The binder covers a largely helical surface of the uncharacterized 8.1 kDa protein from the rIIA-Gp60 intergenic region of Enterobacteria phage T4. Arginines and lysines lie here among aromatic and aliphatic side chains.

Target sequence: MKSYKVNLELFDKAVHREYRIIQRFFDMGEAEEFKTRFKDIRDKIQSDTATKDELLEVAEVIKRNMN

Starting antibody Fv: VH: EVQLVESGGGLVQPGGSLRLSCAASGFTLSDYSMNWVRQAPGKGLEWVGEIGPEDLGGTTHYAESVKGRFTISRDDSKNSLYLQMNSLKTEDTAVYYCARDNGGSRDDEDGELGMDPWGQGTTVTVSS VL: DIVMTQTPLSLSVTPGQPASISCKSSQSLDTDYGDPGLNWVLQKPGQSPQRLIYEISNRASGVPDRFSGSGSGTDFTLKISRVEAEDVGVYYCMQDSKNHTFGQGTKLEIK

Folding the sequences together gives this model.
Amino acid sequence: MKSYKVNLELFDKAVHREYRIIQRFFDMGEAEEFKTRFKDIRDKIQSDTATKDELLEVAEVIKRNMN
Amino acid sequence: EVQLVESGGGLVQPGGSLRLSCAASGFTLSDYSMNWVRQAPGKGLEWVGEIGPEDLGGTTHYAESVKGRFTISRDDSKNSLYLQMNSLKTEDTAVYYCARDNGGSRDDEDGELGMDPWGQGTTVTVSS
Amino acid sequence: DIVMTQTPLSLSVTPGQPASISCKSSQSLDTDYGDPGLNWVLQKPGQSPQRLIYEISNRASGVPDRFSGSGSGTDFTLKISRVEAEDVGVYYCMQDSKNHTFGQGTKLEIK
Repeated sequence: MKSYKVNLELFDKAVHREYRIIQRFFDMGEAEEFKTRFKDIRDKIQSDTATKDELLEVAEVIKRNMN
Repeated sequence: EVQLVESGGGLVQPGGSLRLSCAASGFTLSDYSMNWVRQAPGKGLEWVGEIGPEDLGGTTHYAESVKGRFTISRDDSKNSLYLQMNSLKTEDTAVYYCARDNGGSRDDEDGELGMDPWGQGTTVTVSS
Repeated sequence: DIVMTQTPLSLSVTPGQPASISCKSSQSLDTDYGDPGLNWVLQKPGQSPQRLIYEISNRASGVPDRFSGSGSGTDFTLKISRVEAEDVGVYYCMQDSKNHTFGQGTKLEIK
């Protein structure tokens, strides 16, 4: 993905899949942590305030779920 | 060309054991959540259990009705899924299906979810 | 466990007429991230089950557009706008949010 322009449709699809996997195979505390973090990152992406580290987290989730 | 083929069904006495196999072709089985679903004669579908993708630790989950008696495993070298059934009861009599769960894995070939494919089923009869 | 309850359990429909099947979950299936894992599965006579609809309303490849799914929370519906002879079989709803649970099935027949 080039730079800091994130395709929000791809983001939402990848995060949805990751959340469902965490919810199904891990505990609810981990699922709530993931949900809270990626909701925050999504808000920062929309306001163009996400850090490079946060964008790398997004890229990793997309890579894991969108082979 | 993705396919699942179950085998190993048969007649067994109550208290006995049986091992079912599910051979996968056209995809790497360990990338997906794989499931066993059964159907007693004249009845509906009942989920038996699942084994998660290898990269998520291959965690297993079971329906309460089989917990402690059934074990799901896989052999990546044979691309095969197994169901070990112990302490069998007459109420375990059913056709057993394996199914790939696309929504429980990270592999996304155009994003279709749900259970697909299903195998043809293998019949287990538990009777005196 | 999440219990899935289908109504009706049996339907007899004149060809060309609509059909509607209800599925109700014992707990809300709502999620903050996309549509919940509410699926519809069809088992035609003498055949293995086959995927029909996933995530409430998405038709699997090859499923005719006369099939549609809808719903939210605990209430979900499968509709067939015009029933055809090839639609006979048993329809199951299935949730995959927590383990998996099938409804009892709804047998669709042509009269």

All structures and changes in binding described here come from computation, not from experiment. Binder residues carry H: for the heavy chain or L: for the light chain, target residues have no prefix, and numbering is sequential along each chain. Each step mutates the reference, the best design so far, and is judged against it.

## Step 1: Three loops

H:S105Q/L:Y33I/L:E55N, in CDR-H3, CDR-L1 and CDR-L2, is predicted to be neutral. Neither this variant nor the starting design can be placed reliably on the target, so there are no contacts to compare. The starting design remains the reference.

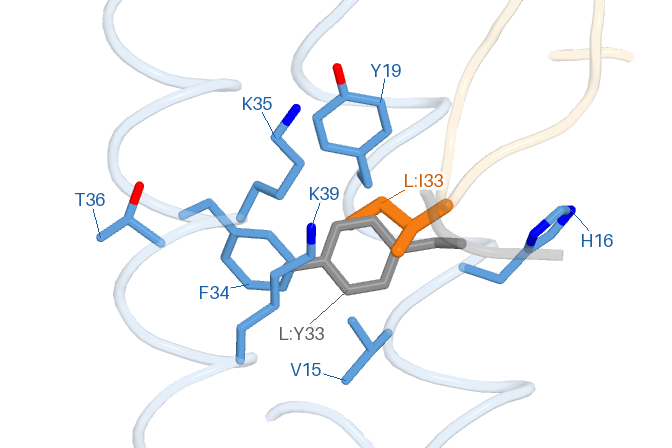
L:Y33I is shown with target H16, Y19 and K35, with the old side chain gray, the new one orange and target residues blue. Here and below, any dashes link polar atoms that lie close in one sampled model; some don't hold up in repeat predictions, and the text doesn't count them.

## Step 2: Light-chain aspartates

L:T31D/L:S97D leaves the prediction equally poor. Added negative charge in CDR-L1 and CDR-L3 does not suffice to define a binding mode, and the pair is set aside.

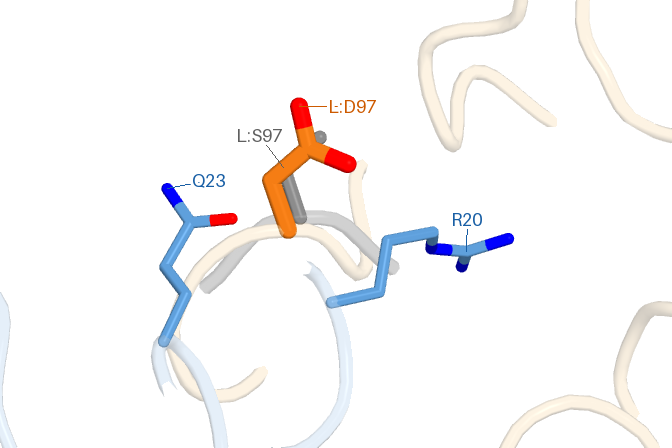
L:S97D is shown with target R20 and Q23.

## Step 3: CDR-H3 and CDR-L3

H:G103L/L:K98R is predicted to boost binding greatly and becomes the reference. The antibody now adopts a defined position, with H:L103 against R20, I21, R24 and F25, and L:R98 against Q23 and M28. Unlike glycine, leucine can cover both hydrophobic side chains and the aliphatic stems of arginines. It plausibly anchors the complex, although the two mutations share the credit.

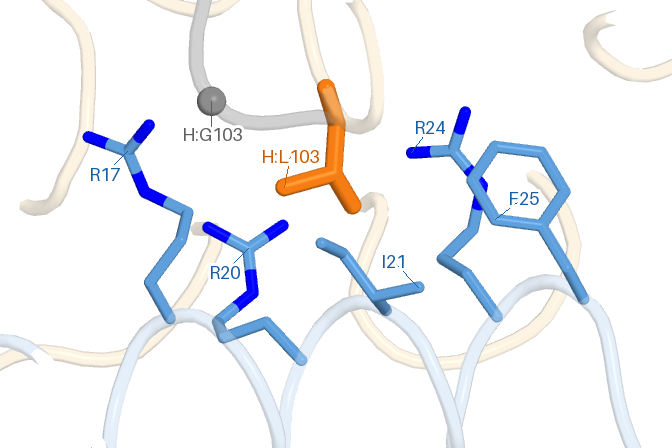
H:G103L is shown with target R20, I21, R24 and F25.

## Step 4: Heavy-chain aromatics

The calculation is indifferent to H:L56W/H:D107Y, which is not kept. In CDR-H2, H:L56 touches F25 and F26, whereas tryptophan leaves F25, retains F26 and reaches E18, I21 and R64. Neither residue at H:107 engages the target consistently. The broader contact brings no evident advantage.

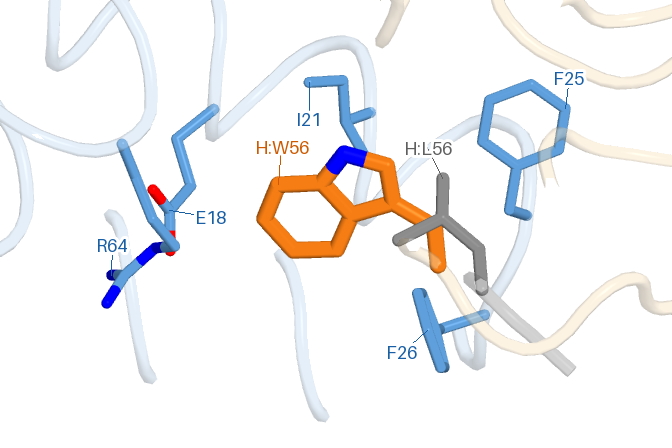
H:L56W is shown with target E18, I21, F25, F26 and R64.

## Step 5: H:111, L:98 and L:99

H:G111P/L:R98K/L:N99S is predicted to be deleterious and is discarded. Lysine at L:98 keeps M28 but loses Q23, and the L:D96 backbone gives up a hydrogen bond to R24, although L:H100 gains one. H:111 and L:99 remain marginal contacts. Arginine's longer reach may matter, but proline could also constrain CDR-H3.

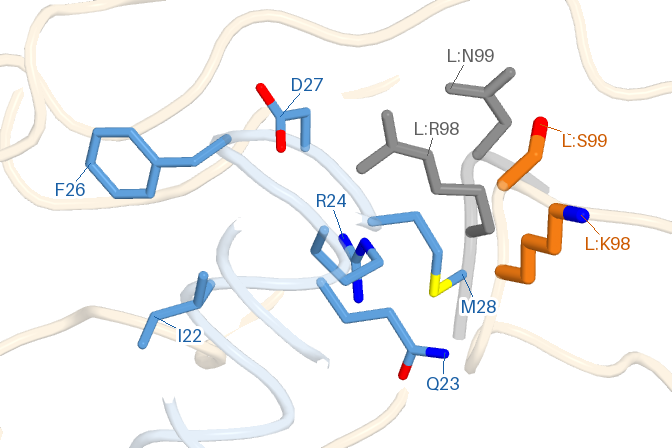
L:R98K/L:N99S is shown with target Q23, R24 and M28.

## Step 6: Larger hydrophobic side chains

H:S33I/H:L56W/H:L113F is predicted to be neutral, and the reference stands. H:I33 adds R24 to its F25 contact, H:W56 trades F25 for E18, I21 and I22, and H:113 moves from R17 to H16. The antibody shifts and H:L103 loses I21 and F25, perhaps offsetting the new packing.

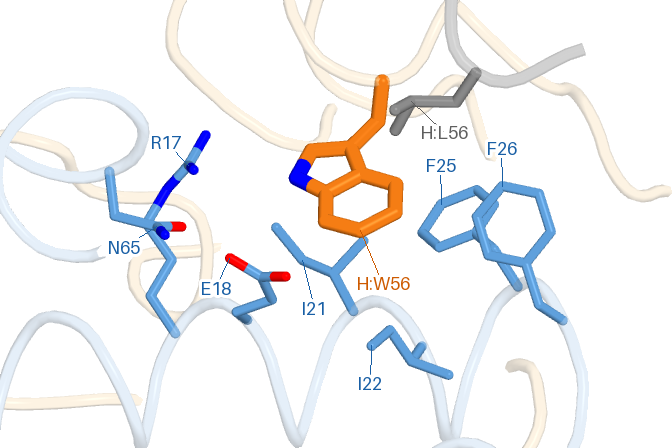
H:L56W is shown with target E18, I21, I22, F25 and F26.

## Step 7: H:107 with L:31

H:D107Y/L:T31D is predicted to diminish binding and is dropped. H:Y107 reaches the terminal N65, M66 and N67. L:D31 retains threonine's hydrogen bond to H16 and its contact with Y19, but no longer packs against H16. H:L103 also loses F25, and L:D32 loses K35. These losses may outweigh the gains at the terminus.

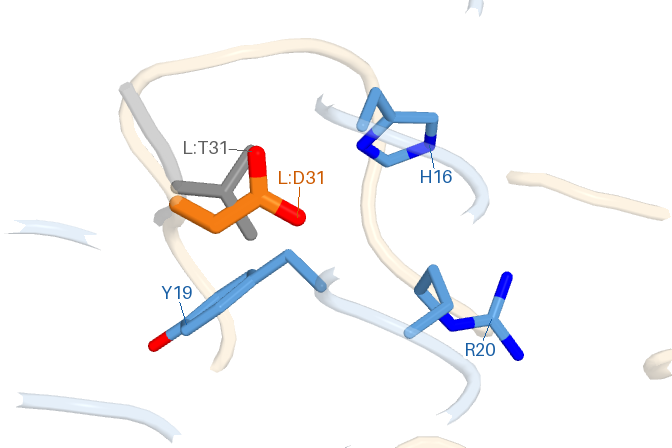
L:T31D is shown with target H16, Y19 and R20.

## Step 8: H:107 with L:33

The calculation favors H:D107Y/L:Y33T, which becomes the reference. L:Y33 lies against V15 and H16 and hydrogen-bonds to the K39 backbone. The smaller threonine instead hydrogen-bonds to H16 and nestles among H16, Y19 and K35. H:Y107 only grazes N67, so the fit of CDR-L1 is the likelier explanation, though it is not isolated.

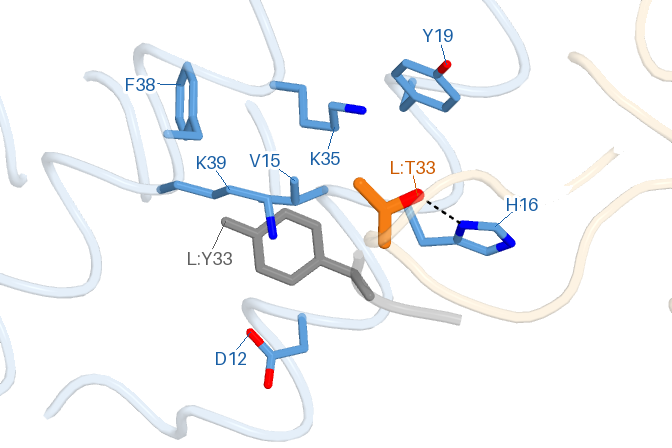
L:Y33T is shown with target V15, H16, Y19, K35 and K39.

## Step 9: H:53 with L:33

Predicted binding falls with H:P53W/L:T33L, and neither mutation is kept. Tryptophan adds I21 to proline's F25 contact. Leucine touches V15, Y19, K35 and K39, but can hydrogen-bond to H16 only through its backbone, and L:G34 loses its own bond to H16. Disturbance around this histidine may contribute, as may replacing the rigid proline.

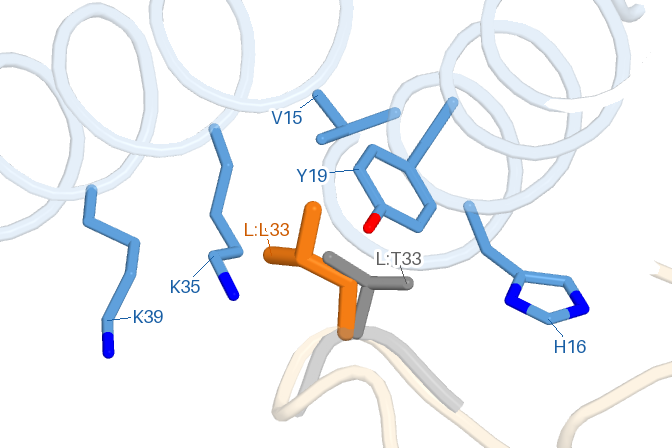
L:T33L is shown with target V15, H16, Y19, K35 and K39.

## Step 10: H:56 with L:97

H:L56W/L:S97D makes no appreciable difference to predicted binding and is not adopted. Where serine only brushes the helix, L:D97 forms a salt bridge with R20 and hydrogen bonds to Q23 and the R24 backbone. H:W56 again leaves F25. Meanwhile L:D96 loses a backbone bond to R20 and L:R98 its packing against Q23, suggesting that contacts are mostly redistributed.

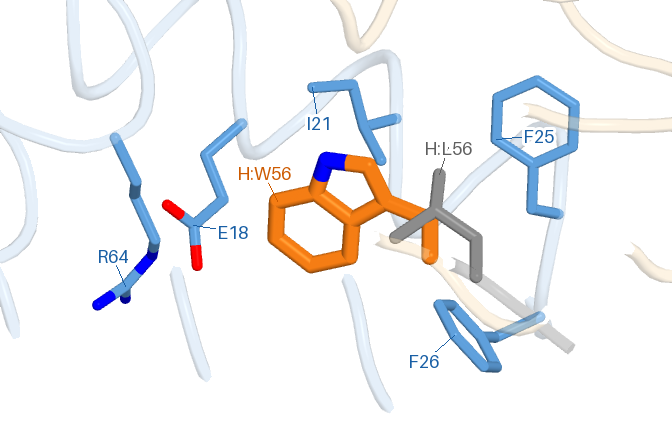
H:L56W is shown with target E18, I21, F25, F26 and R64.

## Step 11: CDR-L1 and CDR-L3

L:T31D/L:S97D/L:H100P is predicted to be slightly beneficial and becomes the reference. L:D97 pairs with R20, and L:P100 rests against R24, which histidine scarcely reaches. L:D31 keeps Y19 but relinquishes H16 and K35. Better complementarity of charge and shape in CDR-L3 may explain the small gain, which belongs to the three mutations together.

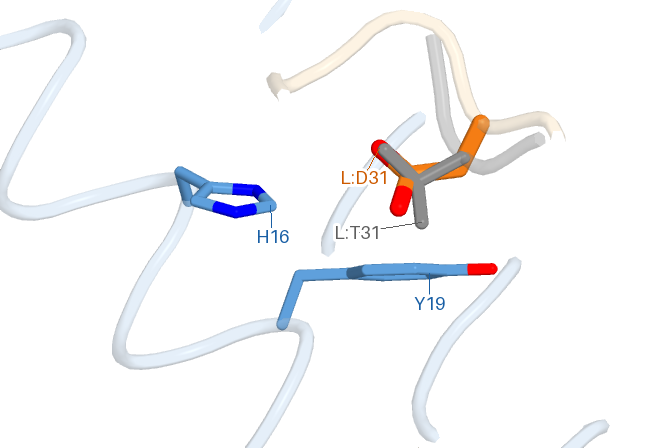
L:T31D is shown with target H16 and Y19.

## Step 12: CDR-H1 and CDR-L1

H:S33I/L:D35N is neutral in the calculation, leaving the reference unchanged. Isoleucine touches F25 as serine does. L:35 bonds to H16 through its backbone in both designs, which may explain its tolerance of a different side chain.

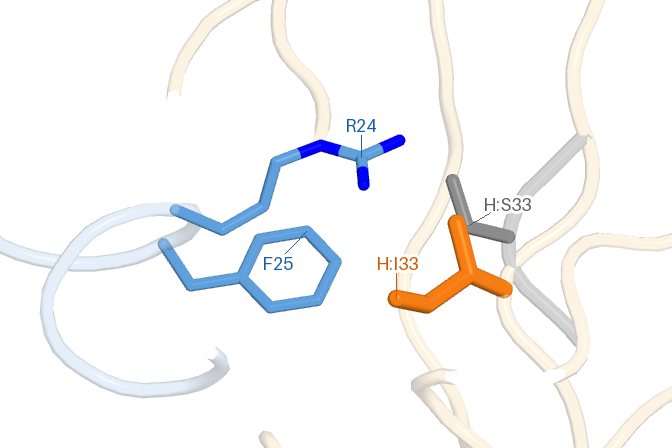
H:S33I is shown with target R24 and F25.

## Step 13: A glycine and two reversions

H:S33G/L:T33Y/L:D97S is disfavored by the calculation and discarded. Glycine nearly abandons F25, and L:S97 forfeits the R20 salt bridge. L:Y33 packs broadly, but the hydrogen bonds from L:33 and L:G34 to H16 disappear. Any of these losses could contribute.

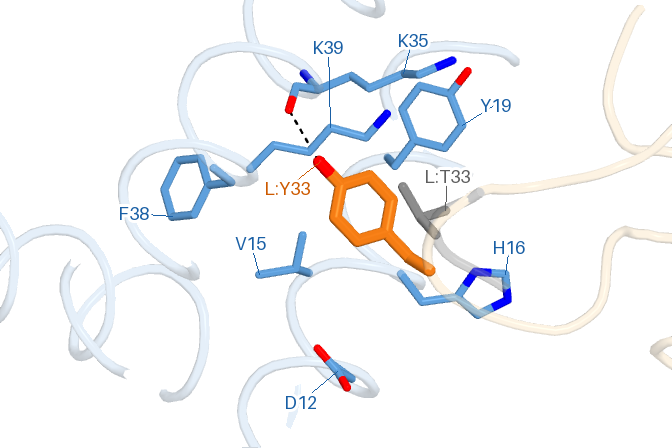
L:T33Y is shown with target V15, H16, Y19 and K35.

## Step 14: H:108, L:33 and L:98

H:D108S/L:T33Y/L:R98K is predicted to diminish binding, so the reference stands. Tyrosine bonds to the K35 and K39 backbones instead of H16, and L:D32 loses its salt bridge to K35. L:K98 touches Q23 without arginine's hydrogen bond. H:108 stays peripheral, which points tentatively to the light-chain changes.

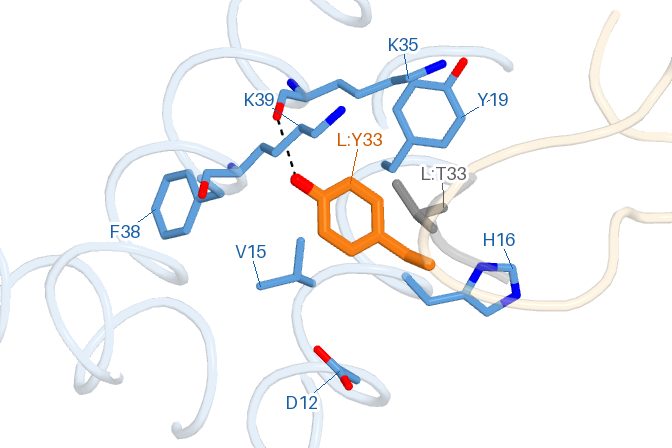
L:T33Y is shown with target V15, H16, K35 and K39.

## Step 15: Replacing two aspartates

No clear change in binding is predicted for H:D108S/L:D31T, which is not kept. H:S108 gains a hydrogen bond to R17 while L:R98 loses one to Q23. Either residue at L:31 touches Y19, suggesting that its charge is dispensable.

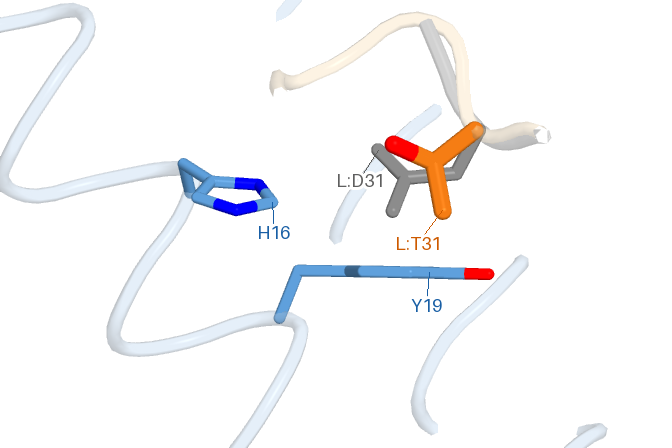
L:D31T is shown with target H16 and Y19.

## Step 16: Light-chain aromatics

L:T33Y/L:P100F is predicted to be deleterious and is set aside. Phenylalanine preserves proline's R24 contact. Tyrosine extends to F11, D12 and V15 and bonds to the F38 and K39 backbones, giving up Y19, K35 and the H16 hydrogen bond. H:E50 and H:H61 also lose F25, so the cost may be spread across both chains.

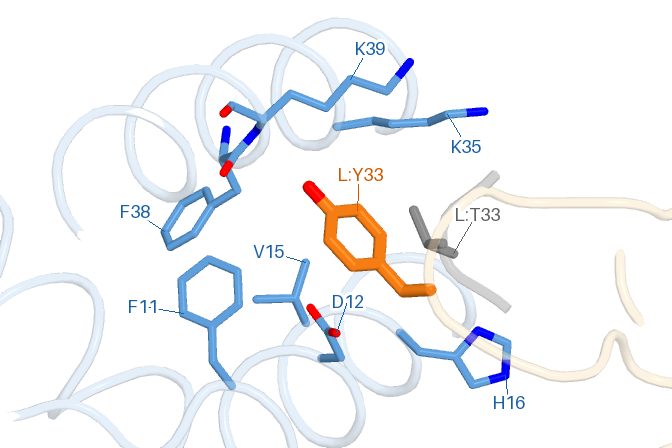
L:T33Y is shown with target F11, D12, V15, H16, F38 and K39.

## Step 17: H:107, L:31 and L:33

H:Y107D/L:D31T/L:T33F is predicted to be neutral and is not adopted. H:107 loses only a glancing contact with N67, and L:31 retains Y19. L:F33 lacks the H16 hydrogen bond but lies against F11, V15, H16, K35, F38 and K39, while H:R106 gains a salt bridge with E18. These gains may compensate, so bulk alone seems not to explain the tyrosine results.

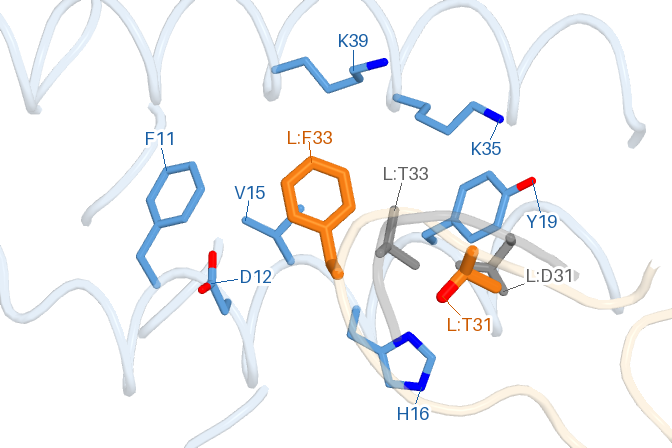
L:T33F/L:D31T is shown with target F11, V15, H16, Y19, K35 and K39.

## What the predictions favor

The best design is that of step 11, which carries H:G103L/H:D107Y and L:T31D/L:Y33T/L:S97D/L:K98R/L:H100P. Its predicted binding is far better than that of the starting design, and its interface is modelled with moderate confidence.

Final sequence: VH: EVQLVESGGGLVQPGGSLRLSCAASGFTLSDYSMNWVRQAPGKGLEWVGEIGPEDLGGTTHYAESVKGRFTISRDDSKNSLYLQMNSLKTEDTAVYYCARDNLGSRYDEDGELGMDPWGQGTTVTVSS VL: DIVMTQTPLSLSVTPGQPASISCKSSQSLDDDTGDPGLNWVLQKPGQSPQRLIYEISNRASGVPDRFSGSGSGTDFTLKISRVEAEDVGVYYCMQDDRNPTFGQGTKLEIK

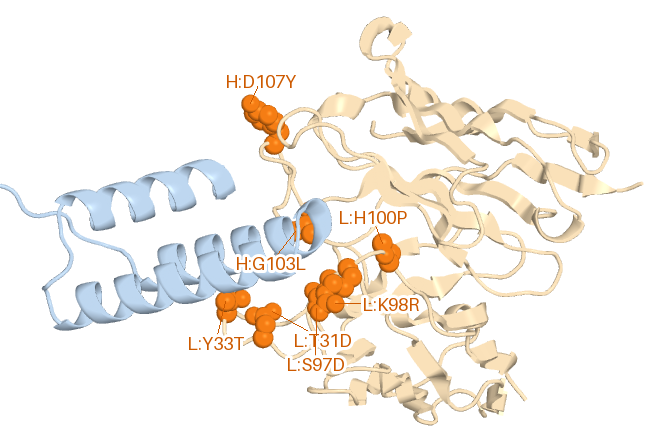
The final complex is shown with the target pale blue, the binder pale orange and side chains that differ from the start as orange spheres.

The predictions favor a hydrophobic center bordered by acidic residues. Leucine at H:103 covers I21, F25 and the adjacent arginines, while H:L56, H:S33 and the framework residue H:H61 help enclose F25. Carboxylates meet the target's positive charges: H:E50 and H:D101 pair with R24, L:E55, L:D96 and L:D97 with R20, and L:D32 with K35 and K39. Most of these pairings are seen in the model without being probed by mutation.

In the light chain, the favored arrangement has a small hydroxyl-bearing threonine at L:33 for H16, arginine at L:98 for Q23, and proline at L:100 against R24. Combinations that put tyrosine or leucine in place of L:T33, or lysine in place of L:R98, are disfavored and best avoided, although phenylalanine at L:33 appears tolerated. Enlarging H:33 or H:56 brings no predicted gain, and L:31 and H:107 seem permissive. Because every step changes several residues, these preferences are inferences from combinations.